The target is small ribosomal subunit protein uS7c from Chlamydomonas reinhardtii.

Target sequence: MPRRPINKKRTLLPDPVYNSVSVHMLVNRVLKSGKKSVAYRIVYNALKEIGDVTQKNPVEVFEKALDNVTPRVEVKPRRRAGAIQMVPRVLRLGDRARANSLRWIMEACDKRSGQPMVTKLKSEILDAYKKTGFAIRKKEELHKIAIANAMYAKKPQVIINAINLLVD

Starting nanobody (VHH): QVQLQESGGGLVQAGGSLRLSCAASGYTDGILSMGWYRQAPGKEREFVAAIERGGSTDYADSVKGRFTISRDNAKNTVYLQMNSLKPEDTAVYYCAALSREGGRYTLYWGQGTQVTVSS

A model of the two together, with the target as the first chain:
């Protein structure tokens, strides 16, 4: 008989305005001191400004920006043959990959100074949408490490194919 | 285009040695690393050893201490010295080269060379 219940993966509910799990994840990362209403206001104002500037659906712009920043590979240190190797593997799309993308966007915002958070978010999301900026460079750095170590992977062609799809 | 030519395979008794060679020709300026994989009958192709342009090497755990990979940069040739061979080392050995060409990465494979280790 089972002695503990099987842990179910929690699903984050979509945000109430755009019905987007990704928006809710961003709100949680903007959240400070438990003031969720303030975090929602910041995110929604940034999305509104993105819509105004691009004349497009702001959630679609945000989702595209996240896709552009999302890495297709990760590297893990592994002790092999007496040395530490950064072994690449394909990263499954899902919560962990999206978490990496959001973390890099938030890091980019933290590096900016003298601007409200609404403005920082708008700028960084628009940069990522255009395939430029800090978060894109972080993804590109990760991919370079993965390529340099692709021959150490069990299936190097899978690593290479995943990276080549994003080189353009 | 990179072409890979393997040589040095054959039949050897357990405990013996073989040296595999793989010469690269064509566009070799983009080659970042070269290495060896092997495939035994009924098994998936597996990593054996690799060497980067800068000389850094890595080995599968099953061959560490017995196999040595080396590179002659002037000849664009990689070698695999295989010592203390075991019947479990019997496989087709494939040379591989990872190249960057025009912003894209391409993995090239040789035709394979048979290594058979008899007991």
């Amino acid at each position: 008989m089972p002695r503990r219940p099987i842990n179910k993966k929690r699903t984050l509910l979509p945000d109430p305005v755009y019905n987007s799990v990704s928006v809710h994840m961003l709100v949680n990362r903007v959240l400070k001191s438990g003031k969720k209403s303030v975090a929602y206001r910041i995110v929604y104002n940034a999305l509104k400004e993105i819509g105004d500037v691009t004349q497009k659906n702001p959630v679609e712009v945000f989702e595209k920006a996240l896709d552009n920043v999302t890495p297709r590979v990760e590297v893990k240190p592994r002790r092999r043959a007496g040395a530490i190797q950064m072994v690449p593997r394909v990263l499954r799309l899902g919560d962990r990959a999206r978490a990496n993308s959001l973390r890099w966007i938030m890091e980019a915002c933290d590096k900016r100074s003298g601007q409200p958070m609404v403005t920082k978010l708008k700028s960084e999301i628009l940069d990522a949408y255009k395939k430029t900026g800090f978060a894109i460079r972080k993804k590109e750095e990760l991919h370079k490490i993965a390529i340099a170590n692709a021959m150490y992977a069990k299936k190097p062609q899978v690593i290479i194919n995943a990276i080549n799809l994003l080189v353009d | 285009q990179v072409q890979l030519q393997e040589s040095g395979g054959g039949l050897v008794q357990a405990g013996g040695s073989l040296r595999l060679s793989c010469a690269a020709s064509g566009y070799t300026d983009g080659i970042l690393s070269m290495g060896w994989y092997r495939q035994a009958p009924g098994k998936e192709r597996e990593f054996v050893a690799a060497i980067e342009r800068g000389g850094s090497t890595d080995y599968a755990d099953s061959v560490k201490g017995r196999f040595t990979i080396s590179r002659d940069n002037a000849k664009n040739t990689v070698y695999l010295q295989m010592n203390s061979l075991k019947p479990e080392d019997t496989a087709v050995y494939y040379c591989a080269a990872l190249s960057r060409e025009g912003g894209r990465y391409t993995l090239y494979w040789g035709q394979g060379t048979q290594v058979t280790v008899s007991s």

All structures and binding effects here are model predictions rather than experimental findings.

## Variant 1: Leu107Val

Here's my read on Leu107Val: a predicted loss in affinity against the start. In the binder's CDR3, Leu107 had rested on target Pro156, Gln157 and Ile160. Valine may have been too short for that patch, but the variant gave no reliable pose to check.

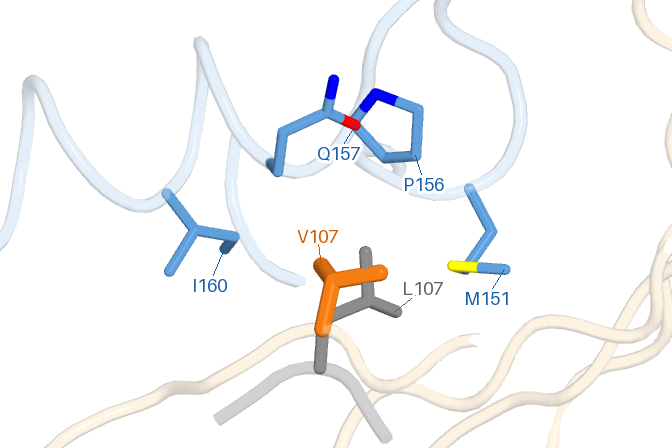
Leu107Val near target Pro156, Gln157 and Ile160, with the old side chain gray, the new one orange and target residues blue. In every panel, a dashed line is a polar contact in that particular model; a bond that most other predictions lack is treated as absent in the text.

## Variant 2: Tyr59Phe/Arg104Gly

The Tyr59Phe/Arg104Gly variant showed no predicted gain or loss, so the start remained the running best. Neither ring at CDR2 position 59 held a steady contact. In CDR3, glycine gave up arginine's packing and hydrogen bond with target Asn164, suggesting these were dispensable here.

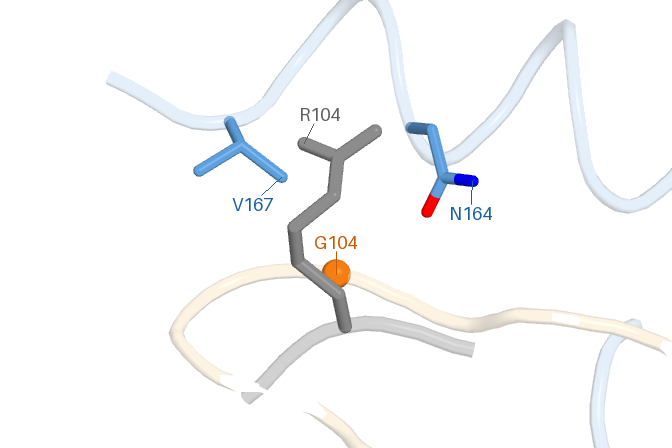
Arg104Gly beside target Asn164 and Val167.

## Variant 3: Glu52Lys/Gly103Arg

When Glu52Lys/Gly103Arg was introduced, the modelled complex was tighter, and this became the running best. CDR2 position 52 moved its hydrogen bond from target Tyr152 to Asn149 and packed against both. In CDR3, Arg103 leaned on target Val167, which glycine had only grazed, while binder Ala96 picked up target Met151. Either swap could have supplied the gain.

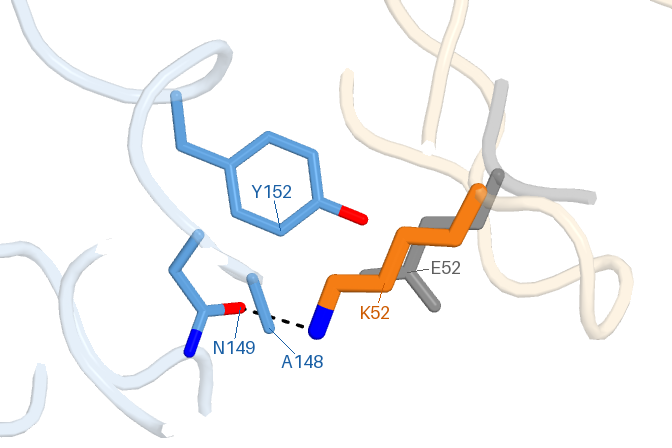
Glu52Lys beside target Ala148, Asn149 and Tyr152.

## Variant 4: Ser33Asp/Leu98Phe

The way I see it, Ser33Asp/Leu98Phe was a large loss for predicted binding. In CDR3, Phe98 kept leucine's target partners, Ile147, Met151 and Ile160. CDR1's Asp33 pressed against target Met151, and binder Lys52 traded its bond to target Asn149 for the Ala148 backbone. A charge against a greasy side chain, or crowding by the ring, could explain the loss.

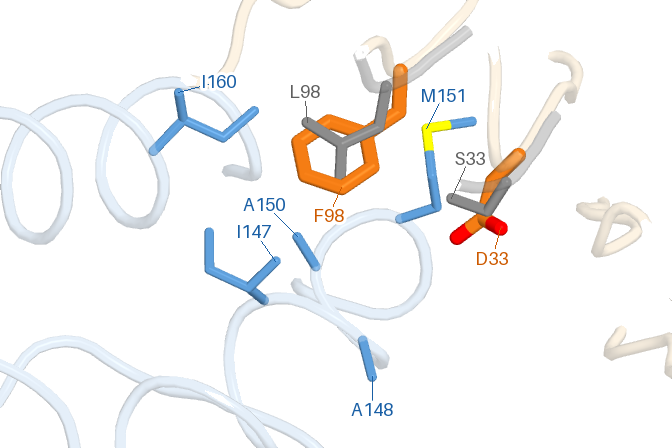
Leu98Phe and Ser33Asp around target Ile147, Met151 and Ile160.

## Variant 5: Ser33Val/Leu107Val

Annotation for Ser33Val/Leu107Val: strongly affinity-reducing in the prediction. Binder Val33 gained packing on target Met151, but Val107 fell short of Ile160. Binder Lys52 also let go of target Asn149 and Tyr152, and new polar contacts from binder Glu44 and Asp58 apparently failed to compensate.

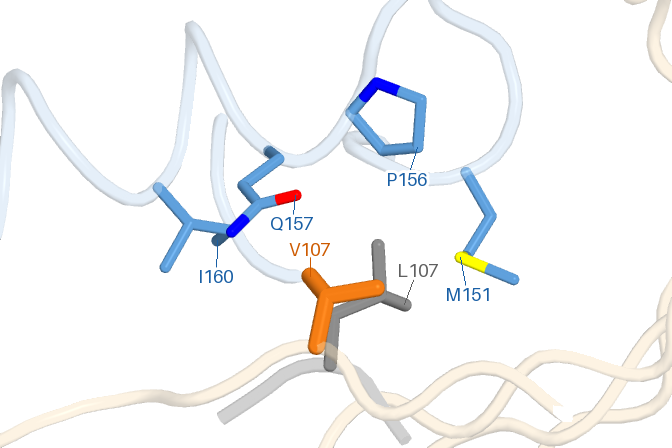
Leu107Val facing target Pro156, Gln157 and Ile160.

## Variant 6: Asp58Thr/Leu98Trp

My read on Asp58Thr/Leu98Trp: a large predicted loss in affinity. CDR2's Asp58 had sat against target Arg80 and Tyr152, and binder Leu98 against Ile147, Met151 and Ile160. The variant could not be placed reliably, so my suspicion that tryptophan was too bulky remains an inference.

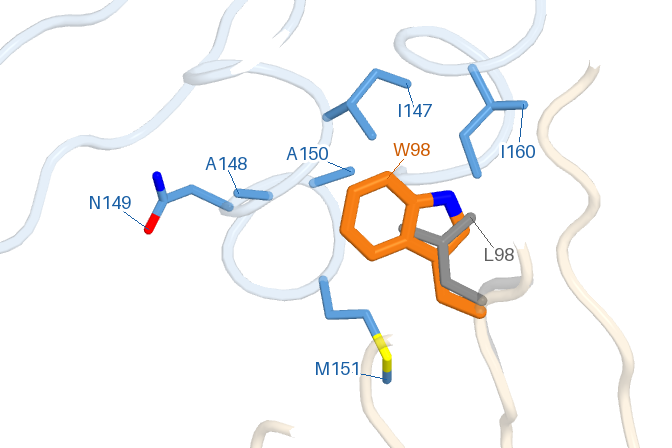
Leu98Trp among target Ile147, Met151 and Ile160.

## Variant 7: Ser33Gly/Asp58Pro

The Ser33Gly/Asp58Pro variant came out about level in predicted binding and was not kept. Binder Gly33 brushed target Met151 as serine had, while Pro58 held on to target Tyr152 but lost Arg80. Neither original side chain seemed essential, though a new salt bridge from binder Glu44 to target Lys154 may have masked a cost.

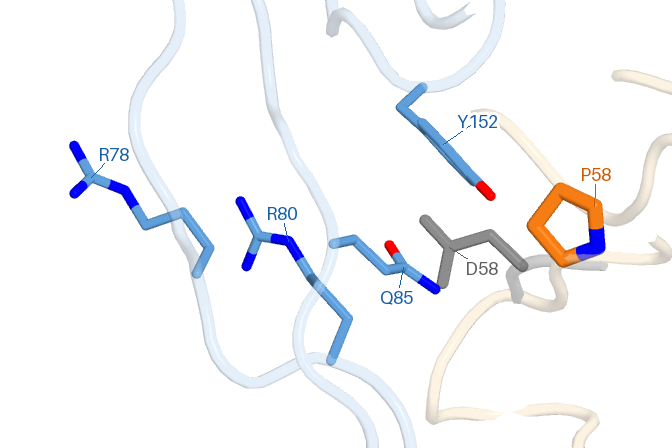
Asp58Pro near target Arg80, Gln85 and Tyr152.

## Variant 8: Gly35Ile/Asp58Gly

With Gly35Ile/Asp58Gly introduced, the predicted complex was tighter, and both swaps joined the running best. CDR1's Ile35 put a hydrophobic side chain on target Met151, which binder Ala50 now also touched. Gly58 made little contact, but the backbone of neighbouring Tyr59 gained a hydrogen bond to target Gln85.

Some contacts were lost, including packing by binder Ala50 and Lys52 on target Tyr152. Better burial of the methionine and a more flexible CDR2 plausibly outweighed that, though the swaps were not tested separately.

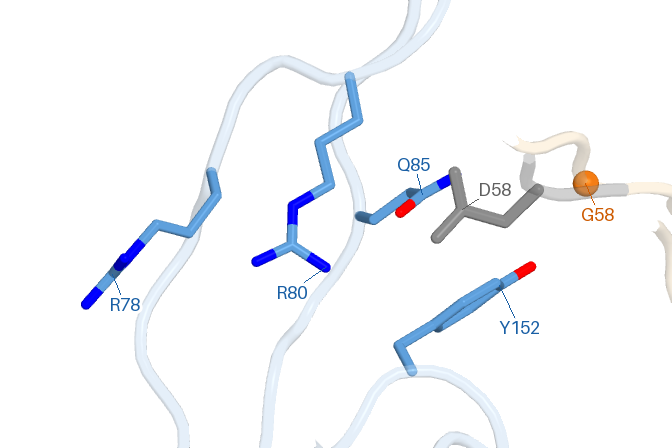
Asp58Gly near target Arg80, Gln85 and Tyr152.

## Variant 9: Gly58Tyr/Arg104Phe

As I see it, Gly58Tyr/Arg104Phe was a major loss for modelled binding. Binder Tyr58 found no steady partner. Phe104 retained target Asn164 but lost arginine's packing on Val167 and its salt bridge to Asp168. The whole pose shifted, taking binder Ile35 and Ala50 off target Met151, which may have been the larger cost.

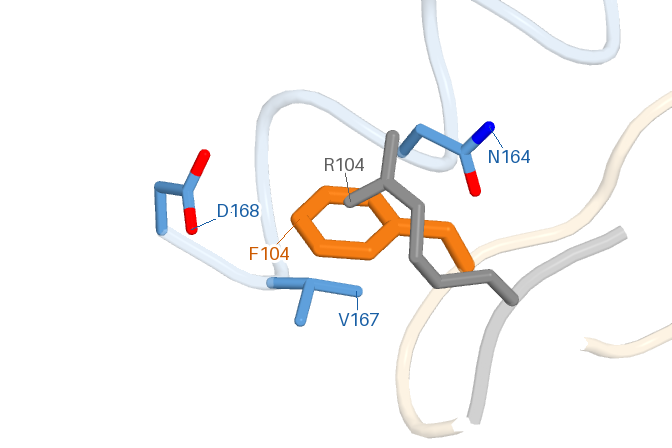
Arg104Phe beside target Asn164, Val167 and Asp168.

## Variant 10: Lys52Glu/Arg103Gly

Annotation for Lys52Glu/Arg103Gly: predicted to be affinity-reducing. Restoring these starting residues removed the hydrogen bond to target Asn149 and the packing on Val167, and binder Tyr59 lost target Gln85. The lysine and arginine, taken as a pair, evidently still mattered in this background.

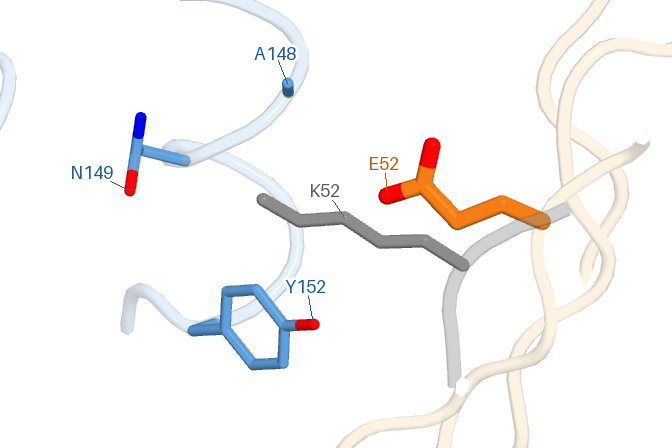
Lys52Glu beside target Ala148, Asn149 and Tyr152.

## Variant 11: Ala50Leu/Tyr105Arg

Here's my read on Ala50Leu/Tyr105Arg: a steep drop in computed affinity. CDR2's Ala50 had fitted against target Met151, while CDR3's Tyr105 covered target Ile147 and Ile163 and bonded to Asn164 through its own backbone. No dependable pose emerged. Leucine may have crowded the methionine, or arginine's charge may have suited the isoleucines poorly.

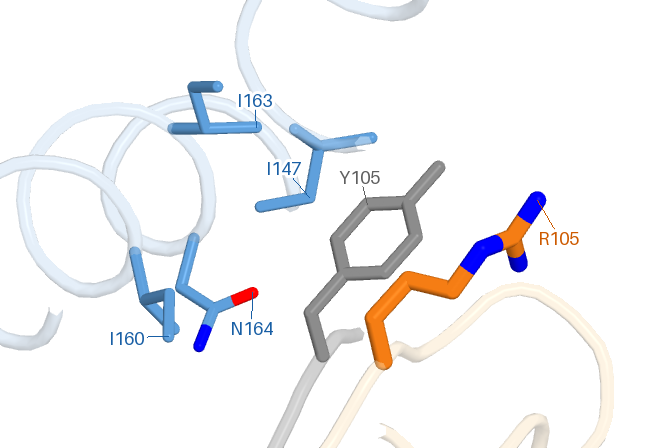
Tyr105Arg laid onto the earlier design's pose, near target Ile147, Ile163 and Asn164.

## Variant 12: Leu98Val

The Leu98Val variant was a keeper: predicted to bind better, it became the running best. Binder Val98 only skimmed target Ile147 and Ile160, where leucine had packed, but binder Leu107 gained packing on target Pro156 and Gln157. Trimming one side chain probably let another part of CDR3 settle closer.

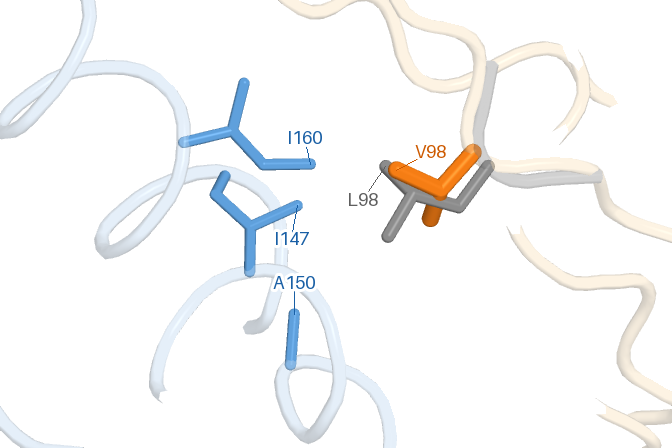
Leu98Val near target Ile147, Ala150 and Ile160.

## Variant 13: Ser33Trp/Arg104Ile

When Ser33Trp/Arg104Ile went in, the modelled complex was weaker. Binder Trp33 bonded to the backbone of target Ile147 and packed on Ala150 and Met151, while Ile104 kept target Asn164. However, binder Lys52, Tyr59 and Lys64 lost contacts with target Asn149, Gln85 and Ala81, respectively. The local gains may have come at the expense of the wider fit.

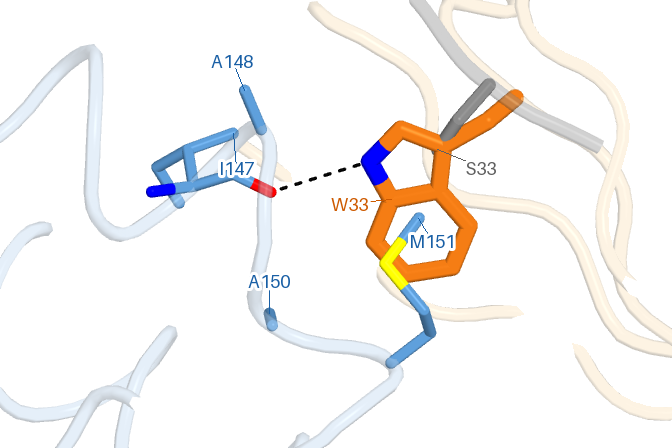
Ser33Trp against target Ile147, Ala150 and Met151.

## Variant 14: Ser33Val/Val98Tyr

To my eye, Ser33Val/Val98Tyr was a heavy loss for predicted binding. Both binder residues added packing, Val33 on target Met151 and Tyr98 on target Ile147, Ala150 and Ile160. Yet binder Leu107 came off target Pro156, and hydrogen bonds to target Gln85 and Ala81 disappeared. The extra bulk may have propped the interface open.

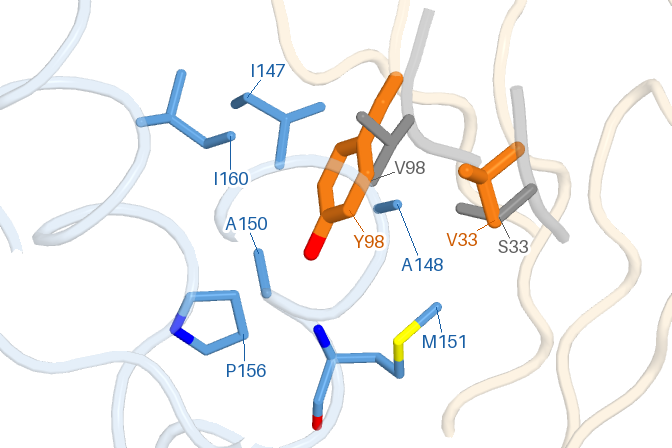
Val98Tyr and Ser33Val around target Ile147, Ala150, Met151 and Ile160.

## Variant 15: Arg104Ile/Tyr105Phe

Annotation for Arg104Ile/Tyr105Phe: affinity-reducing, as computed. Binder Phe105 preserved tyrosine's contacts, and Ile104 touched target Val167 as well as Asn164. The contacts don't explain this loss.

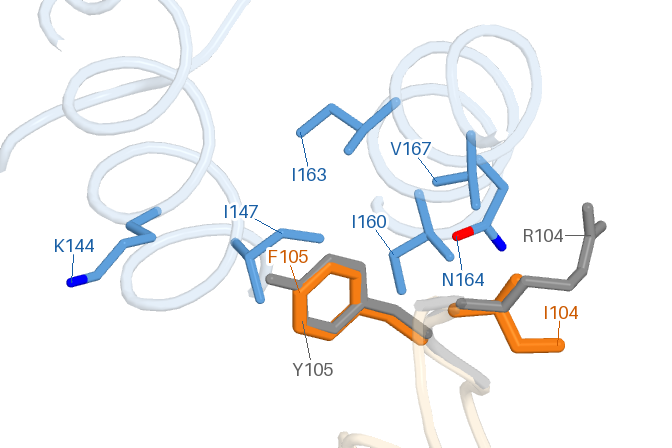
Tyr105Phe and Arg104Ile near target Ile147, Ile163, Asn164 and Val167.

## Variant 16: Arg104Glu/Tyr105Met

My read on Arg104Glu/Tyr105Met: a sharp fall in predicted affinity. Binder Arg104 had lain against target Asn164, and Tyr105 against target Ile147 and Ile163. With no trustworthy pose, I can only suggest that glutamate was repelled by target Asp168 or that methionine replaced the ring poorly.

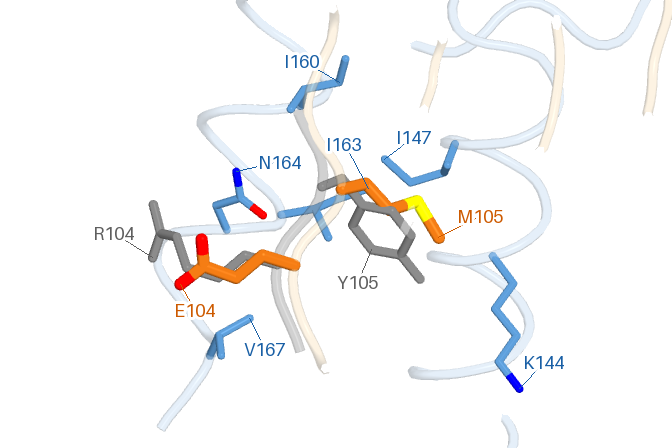
Tyr105Met and Arg104Glu laid onto the earlier design's pose, near target Ile147, Ile163 and Asn164.

## Variant 17: Tyr105Met/Leu107Met

The Tyr105Met/Leu107Met variant was one to drop, predicted to bind far worse. Binder Met105 kept target Ile147 and Asn164 but lost Ile163, and Met107 held only target Pro156. Both replacements were hydrophobic, so shape seemed to matter too.

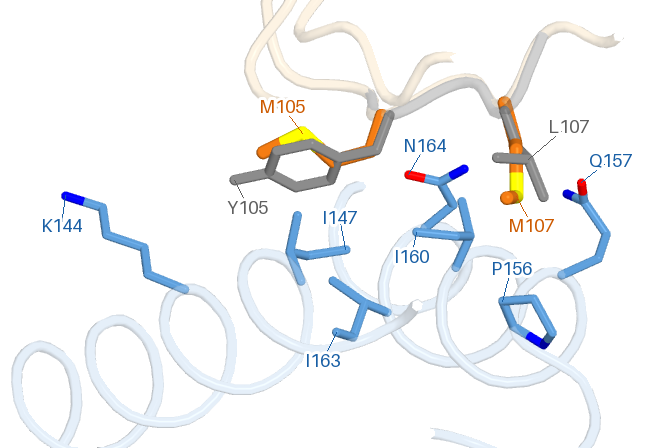
Tyr105Met and Leu107Met along target Ile147, Pro156, Ile160 and Ile163.

## Variant 18: Tyr59Leu/Leu107Tyr

Once Tyr59Leu/Leu107Tyr was introduced, the predicted complex was much weaker. Binder Leu59 lost the backbone bond to target Gln85, and Tyr107 kept target Pro156 and Ile160 but missed Gln157. A new bond from binder Ser33 to the target Ala148 backbone apparently did not make up for this.

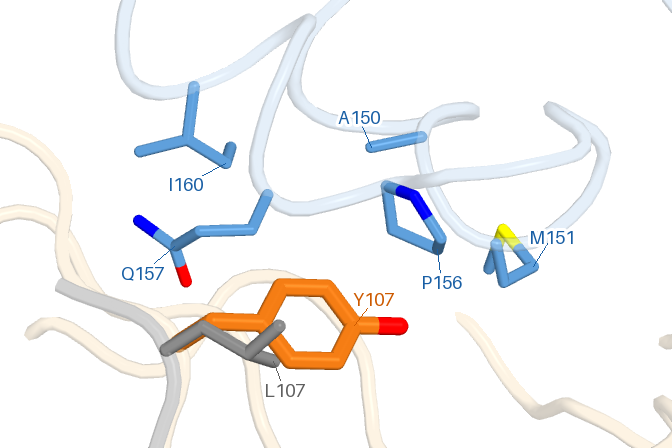
Leu107Tyr facing target Pro156, Gln157 and Ile160.

## The best design and what the predictions favor

Variant 12 was the overall best, carrying Gly35Ile/Glu52Lys/Asp58Gly/Leu98Val/Gly103Arg. Its interface was confidently modelled, and its predicted binding was far better than the start's.

Final sequence: QVQLQESGGGLVQAGGSLRLSCAASGYTDGILSMIWYRQAPGKEREFVAAIKRGGSTGYADSVKGRFTISRDNAKNTVYLQMNSLKPEDTAVYYCAAVSREGRRYTLYWGQGTQVTVSS

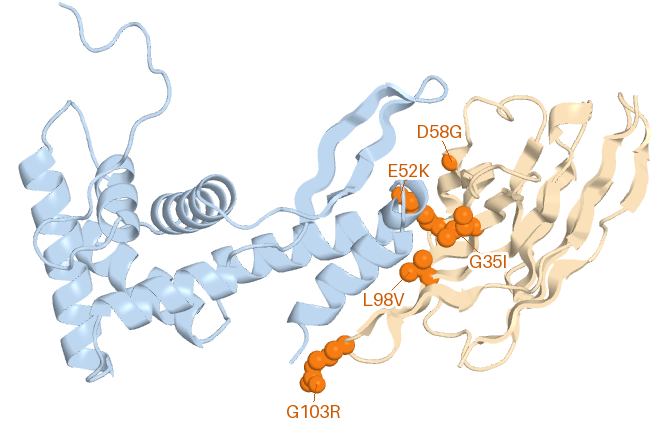
The final complex, with the target pale blue, the binder pale orange and side chains that differ from the start as orange spheres.

The predictions favored close hydrophobic cover of the target's helical surface. Binder Ile35, Phe47 and Ala50 surrounded target Met151, binder Tyr105 spanned target Ile147 and Ile163, and binder Leu107 fitted target Pro156, Gln157 and Ile160. Around that core, they favored the binder's Lys52 and Arg103 pair, reaching target Asn149 and Val167, along with hydrogen bonds from the Tyr59 backbone to target Gln85 and from framework Asp61 and Lys64 to target Ala81.

Small residues fared best at binder positions 33 and 58, and valine beat leucine at 98. The predictions argued against aromatics at those positions and against replacing Tyr105 or Leu107, although most of that evidence came from paired swaps. They also disfavored adding local contacts at the cost of those elsewhere in the interface.